Substitutions in a nanobody against a bacterial acetyltransferase

The target is a bacterial acetyltransferase, or possibly one domain of it: MSEPTEMTTHDPVTVEDLALVIEELEQYRERLLNETVTTAQRAKLSKSKAMSNLEPILAQIDNQLQILRDQQANLSSTH

The starting nanobody, numbered sequentially along its chain, is: EVQLVESGGGVVQPGGSLRLSCVASRIIVENYIMAWYRQTPGNQRDWLATILLGGLTVYADSVKGRFTVSRDNAKNTVYLQMNSLRPEDTALYYCRDLLNGYWGQGTLVTVSS

Folding the sequences together gives this model.
Amino acid sequence: MSEPTEMTTHDPVTVEDLALVIEELEQYRERLLNETVTTAQRAKLSKSKAMSNLEPILAQIDNQLQILRDQQANLSSTH
Amino acid sequence: EVQLVESGGGVVQPGGSLRLSCVASRIIVENYIMAWYRQTPGNQRDWLATILLGGLTVYADSVKGRFTVSRDNAKNTVYLQMNSLRPEDTALYYCRDLLNGYWGQGTLVTVSS
């Protein structure tokens, strides 16, 4: 029989736990979008081509955000 | 029941590097959101980094540029590569399954001259 030293070793995931990850991912997404557009404008490159290269990455980020937000919503509704 | 086992901690000089491992059982790490945390005495556990589904990684500001999360799906293992270590990185390091909330037991990293 194991006895944990602290009750926190098997803690349920909280809304705040997920909020930290969501916030960093949202900031990363915004930086990625803004820097891509700004860099293309400064270099006088096609914005359409720059966005085409970025689109698969944004789609992956948005999918992960949806998963995290859905989990966060479930925790809020069940707690 | 998910079981997470961290390893790779030790004593290292400032500026040094360590790679931590988190071996998982009863989950396939590729299908889960795995995170690293650390804890100093008297403080709550601080989130450091997460590897998301599909391999995208995000980091807390305090470790950006110095720490890298990666994964080896064949070994069902998540790694934390820690570079440019500082004395303030001294802590007990935990991996965590962010979908189910399980913690590992932790591995100690001590950065001292």

All structures and outcomes described here come from computed predictions, and no affinity has been measured.

1. Gly101Lys changes a CDR3 glycine that lightly brushes His10, Asp11 and Val13 in the target's N-terminal loop. The variant is predicted to bind far more weakly than the starting design, which remains the running best. No reliable pose emerges. Lysine might seem a good partner for Asp11, but a long side chain probably lacks room so close to the loop.

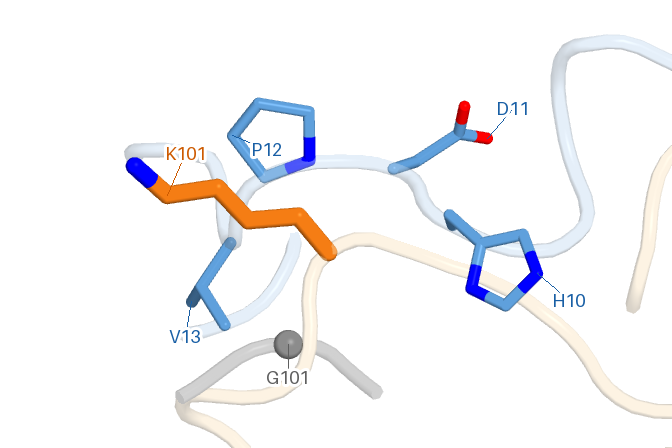
Gly101Lys laid onto the earlier pose, with the old residue in gray, the new side chain in orange and target His10, Asp11, Pro12 and Val13 in blue. In every panel, a dashed line is a polar contact in that particular model; the discussion ignores those that don't recur across predictions.

2. Leu98Ala shortens a CDR3 side chain that grazes target Val13, Leu18, Val21 and Gln71. Predicted binding is much weaker, and the leucine stays. The variant cannot be placed with confidence. Light as its contacts are, leucine may fill a largely hydrophobic space that alanine leaves empty.

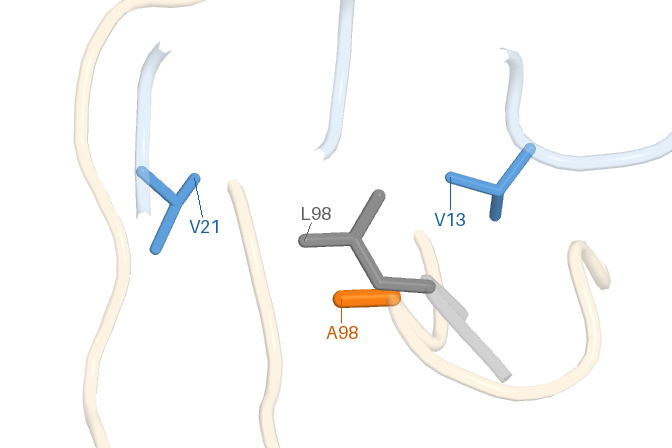
Leu98Ala beside target Val13 and Val21.

3. Ile28Thr alters a CDR1 residue with no consistent target contact. The variant is predicted to bind about as tightly as the running best and is not kept. Threonine makes no lasting contact either, which probably explains why the added polarity matters little.

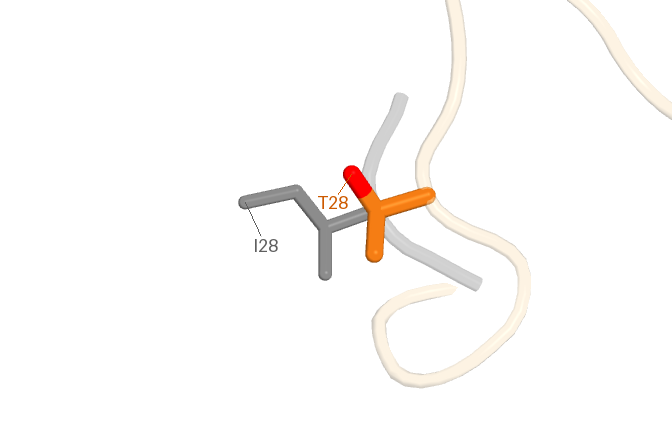
Ile28Thr, with no target residue near enough to draw.

4. Leu52Ile swaps in an isomer at a CDR2 position that rests against target Leu25 and Gln64. This design is predicted to bind far more weakly and is dropped. Its pose is uncertain. Isoleucine is similarly hydrophobic but branches closer to the backbone, so the site seems to depend on shape.

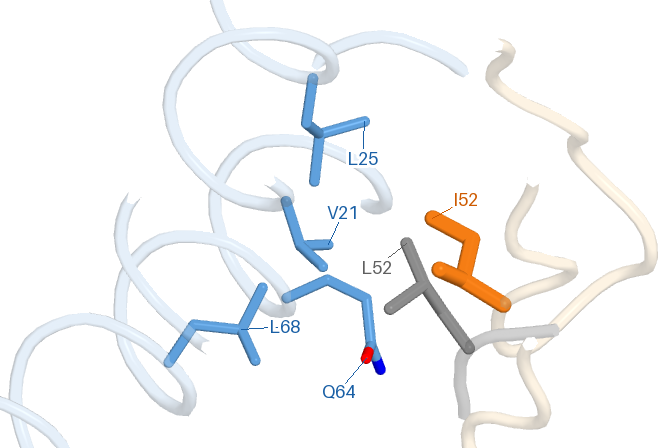
Leu52Ile with target Val21, Leu25, Gln64 and Leu68.

5. Leu56Pro replaces a CDR2 leucine that leans on target Ile61. Much weaker binding is predicted, so the running best is unchanged. No dependable pose is found. Proline lacks leucine's reach toward the target helix and may also distort the binder's loop.

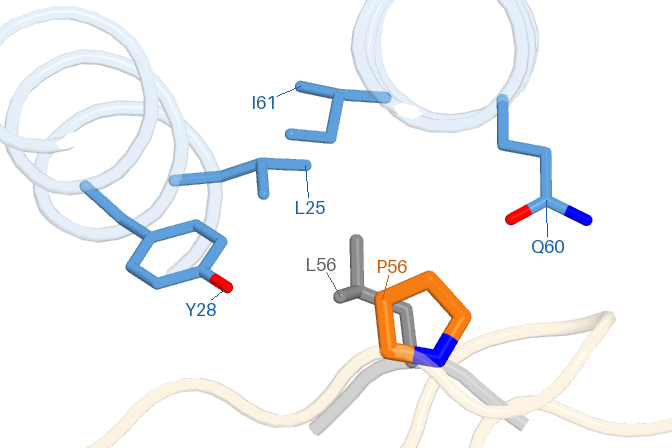
Leu56Pro with target Leu25, Tyr28, Gln60 and Ile61.

6. Gly55Ala adds a methyl group to a CDR2 residue at the fringe of target Gln60. Predicted binding is essentially unchanged, and the glycine is retained. Alanine has no persistent target contact, so the methyl appears to neither help nor obstruct.

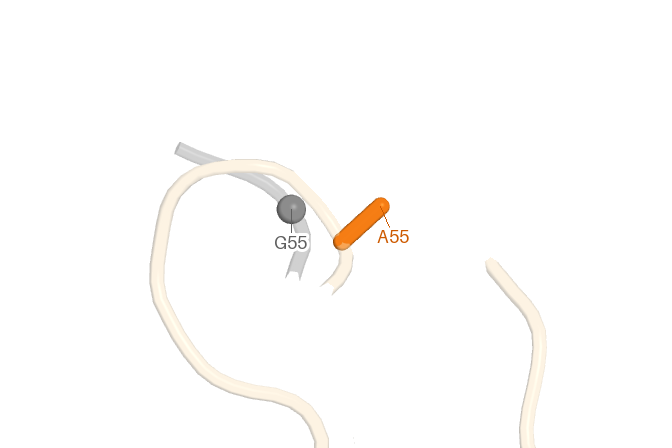
Gly55Ala, with no target residue within drawing range.

7. Leu56Phe puts an aromatic ring in place of the leucine that contacts target Ile61. The variant is predicted to bind more weakly and is set aside. Again there is no trustworthy pose. Hydrophobicity alone seems insufficient here, perhaps because a broad, flat ring fits the helices less well than leucine does.

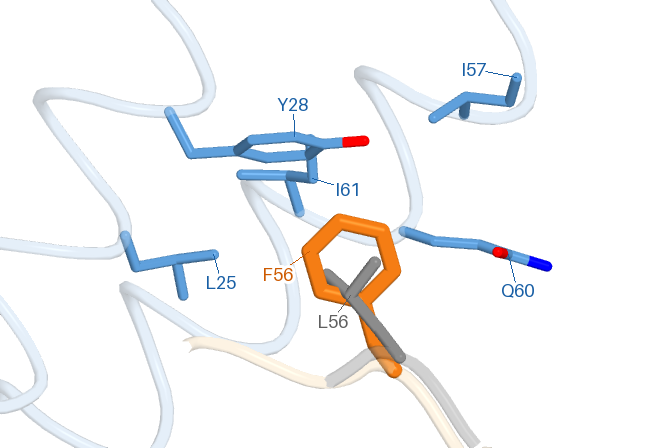
Leu56Phe with target Leu25, Tyr28, Ile57, Gln60 and Ile61.

8. Gly54Pro changes a CDR2 glycine whose backbone forms a hydrogen bond with target Gln60. The design is predicted to bind more tightly and becomes the running best. Proline packs against Gln60 in place of that bond, while binder Leu52 gains contact with target Leu68 and binder Leu56 with target Gln64. The ring restricts the backbone and may hold CDR2 in a shape that seats both leucines better.

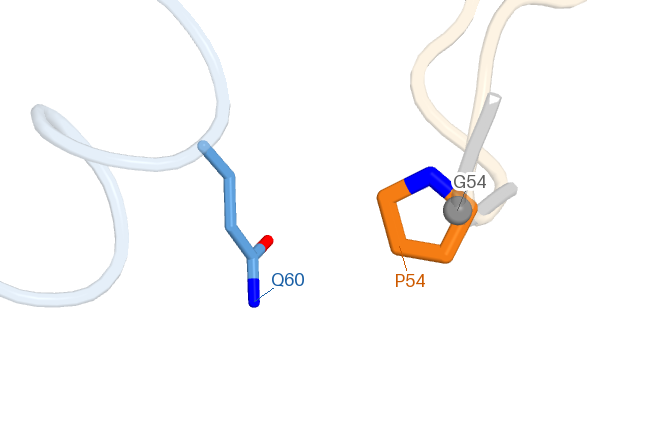
Gly54Pro next to target Gln60.

9. Leu52Gly removes the side chain that now contacts target Leu25, Gln64 and Leu68. The prediction is for far weaker binding, and Leu52 stays. No convincing pose remains. Glycine probably leaves a gap where leucine spans the two target helices, and may loosen CDR2 as well.

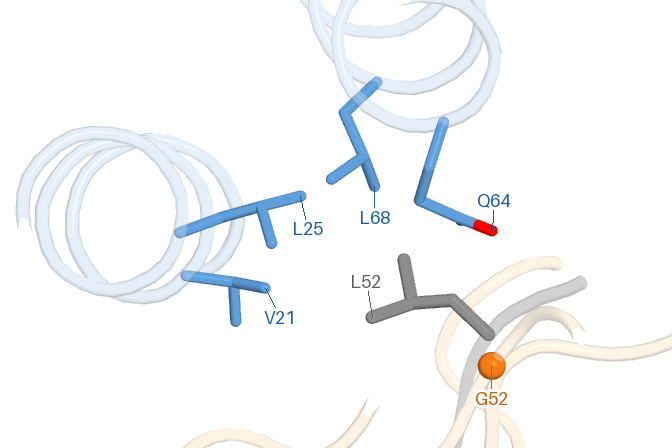
Leu52Gly with target Val21, Leu25, Gln64 and Leu68.

10. Tyr59Lys places a positive charge at a CDR2 position that only skims target Glu24. It is predicted to bind more weakly than the running best and is discarded. Lysine stays at the margin of Glu24 without forming a salt bridge, and the contacts of binder Leu52 with target Leu68 and binder Leu56 with target Gln64 disappear. The tyrosine may help support CDR2 from within the nanobody.

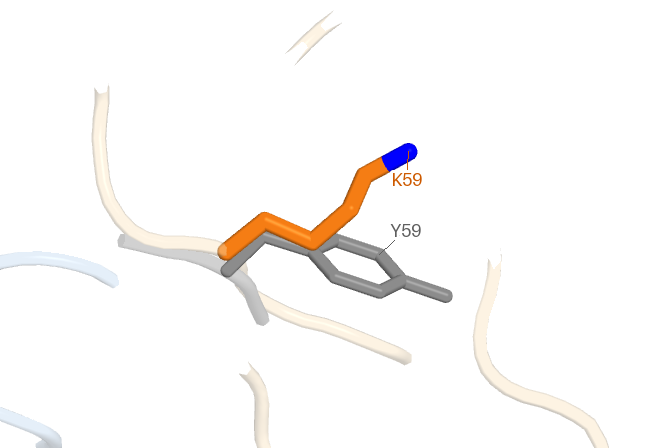
Tyr59Lys, with no target residue close enough to show.

11. Leu52Asn puts a polar amide where leucine meets target Leu25, Gln64 and Leu68. This variant is predicted to bind much more weakly and is not carried forward. Its placement is unreliable. Asparagine branches at the same point as leucine, so, taken with isoleucine and glycine, it suggests that the site needs both leucine's shape and its nonpolar surface.

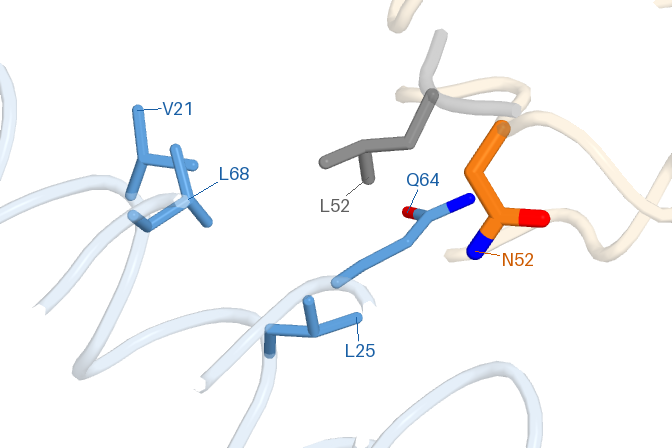
Leu52Asn with target Val21, Leu25, Gln64 and Leu68.

12. Leu53Phe enlarges a CDR2 residue that packs against target Gln64 and hydrogen bonds to it through the backbone. Binding is predicted to be far weaker, so the leucine is kept. With no well-defined pose, the cause is uncertain, but the ring may crowd Gln64 and pull the backbone out of bonding range.

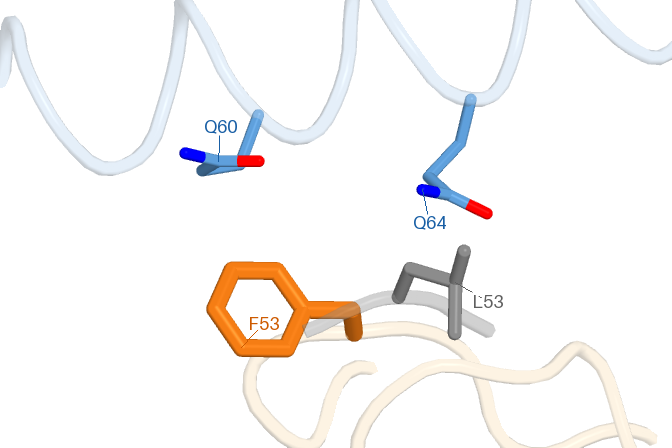
Leu53Phe beside target Gln60 and Gln64.

13. Pro54Ala replaces the proline that rests on target Gln60. The variant is predicted to bind more weakly, and Pro54 remains in the running best. Alanine still packs against Gln60, so that contact does not account for the difference. As in the comparison with glycine, proline's advantage plausibly lies in its constrained backbone.

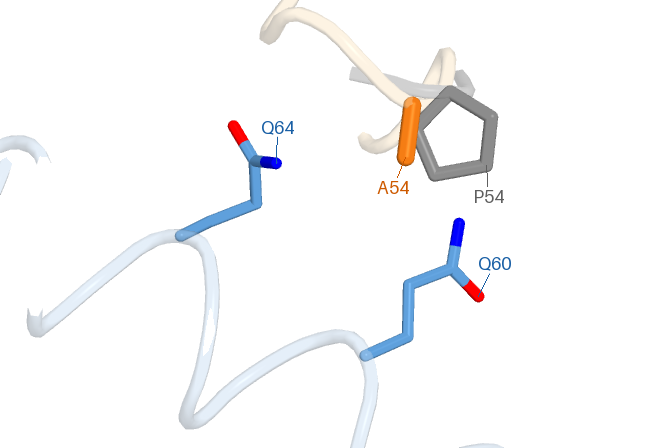
Pro54Ala beside target Gln60 and Gln64.

14. Ile33Trp introduces a large aromatic side chain at a CDR1 position that contacts target Leu68. Tighter binding is predicted, and this design takes over as the running best. Tryptophan keeps Leu68, reaches Leu18, Ile67 and Gln71, and forms a hydrogen bond with Gln64. Binder Leu52 also picks up target Val21, and binder Leu56 picks up target Gln60. The indole likely covers hydrophobic surface beyond isoleucine's reach while offering its NH to a polar neighbor.

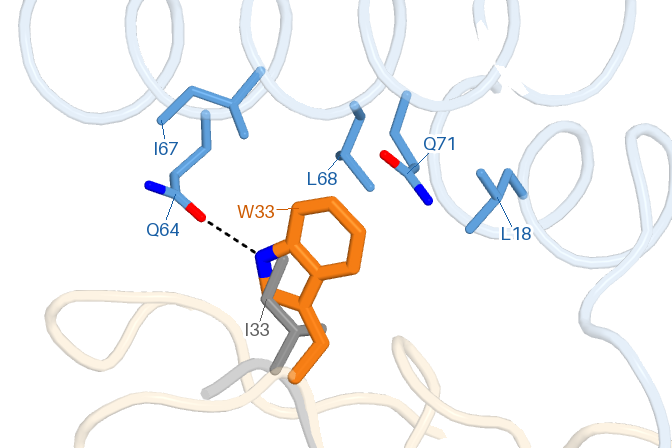
Ile33Trp with target Leu18, Gln64, Ile67, Leu68 and Gln71.

15. Leu98Phe enlarges the CDR3 leucine, which now sits against target Leu18. The variant is predicted to bind more weakly and is left behind. Phenylalanine contacts target Val13, Asp17, Leu18 and Val21, binder Tyr37 gains a hydrogen bond to Asp17, and binder Trp33 gains packing against Gln64. However, Trp33 loses Leu18 and Gln71, and binder Thr50 loses Val21. The ring may compete with Trp33 for space. Together with the alanine result, this points to a medium-sized side chain.

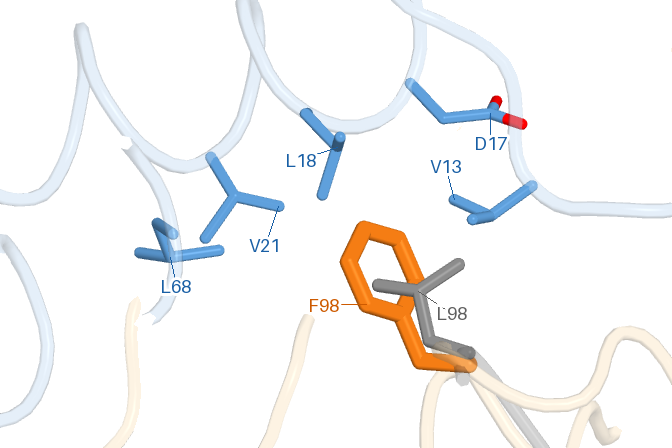
Leu98Phe with target Val13, Asp17, Leu18, Val21 and Leu68.

16. Leu56Gln makes a polar residue of the leucine that now contacts target Gln60, Ile61 and Gln64. Predicted binding becomes far weaker, and the running best stands. Glutamine rests on target Leu25 instead, and binder Trp33 loses its hydrogen bond to Gln64. An amide probably suits the surface around Ile61 poorly. Given proline and phenylalanine too, both size and aliphatic character appear to matter.

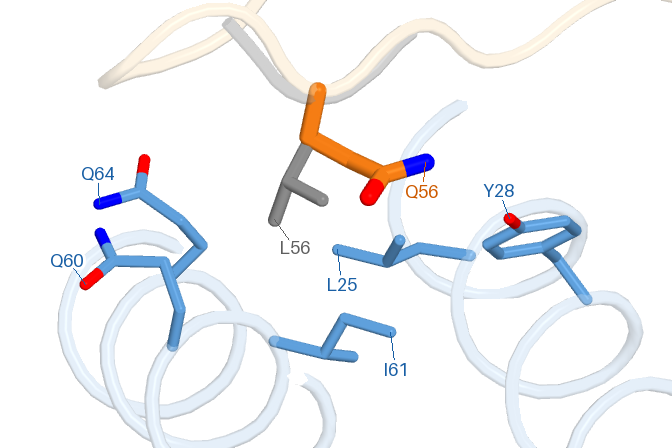
Leu56Gln with target Leu25, Tyr28, Gln60, Ile61 and Gln64.

17. Leu99Ser puts a small polar residue at a CDR3 position that is only loosely in touch with target Val13 and Gln71 in the running best. The design is predicted to bind more tightly, and the substitution is kept. Serine's contacts are just as marginal. Binder Leu98 moves from target Leu18 to Val13, and binder Thr50 loses target Val21. These changes do not clearly explain the gain, though shedding a poorly packed leucine may let CDR3 settle differently.

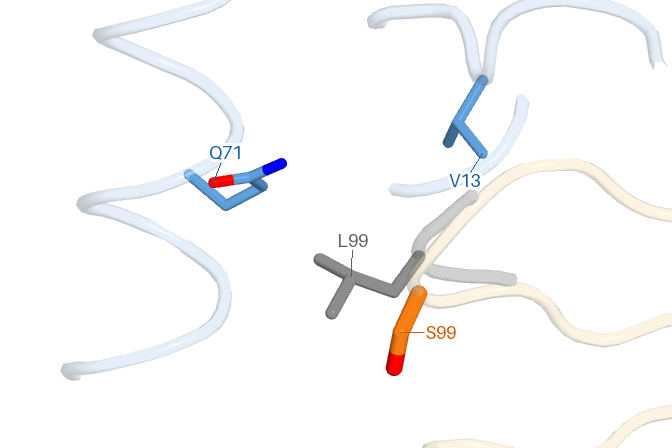
Leu99Ser beside target Val13 and Gln71.

The best design overall carries Ile33Trp/Gly54Pro/Leu99Ser. It is predicted to bind far more tightly than the starting nanobody, with moderate confidence in the modelled interface.

Its sequence is: EVQLVESGGGVVQPGGSLRLSCVASRIIVENYWMAWYRQTPGNQRDWLATILLPGLTVYADSVKGRFTVSRDNAKNTVYLQMNSLRPEDTALYYCRDLSNGYWGQGTLVTVSS

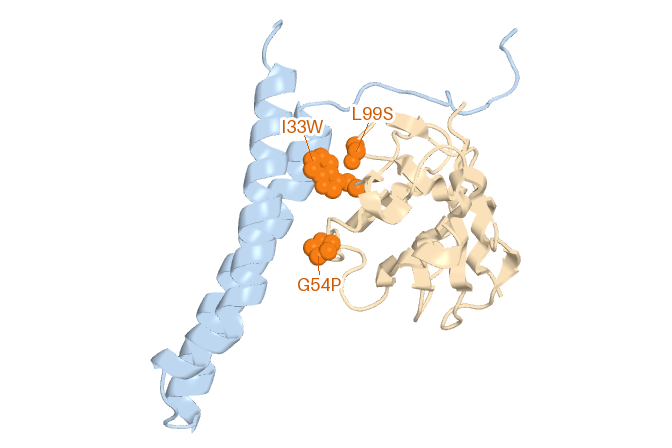
The whole final complex, with the target in pale blue, the binder in pale orange and the side chains that differ from the start as orange spheres.

Against this target, the predictions favor closely fitted hydrophobic side chains on the two helices. Binder position 33 suits tryptophan, which covers target Leu18, Ile67, Leu68 and Gln71 and hydrogen bonds to Gln64. In CDR2, leucine is preferred over every alternative tried at 52 (against target Val21, Gln64 and Leu68), at 53 (whose backbone bonds to Gln64) and at 56 (against Leu25, Ile61 and Gln64). Position 54 favors a rigid proline beside target Gln60. In CDR3, the preferences are a medium-sized leucine at 98, a small polar serine at 99 and glycine at 101, whose backbone bonds to that of target Asp11.

Other modelled contacts come from positions that are never varied, so their preferences are untested. Binder Trp47 and Val58 pack along the helix bearing target Glu24, binder Lys64 and Arg96 form salt bridges with target Glu24 and Asp17 respectively, and binder Asn100, Tyr102 and Trp103 hold the target's loop from Thr9 to Asp11.

The predictions disfavor shrinking, reshaping or adding polarity to the leucines at 52 and 56, placing phenylalanine at 53, 56 or 98, and adding lysine at 59 or 101, even though an acidic target residue lies nearby. The small changes tried at 28 and 55 make little difference. Extra bulk is favored at 33, where there appears to be uncovered target surface to receive it.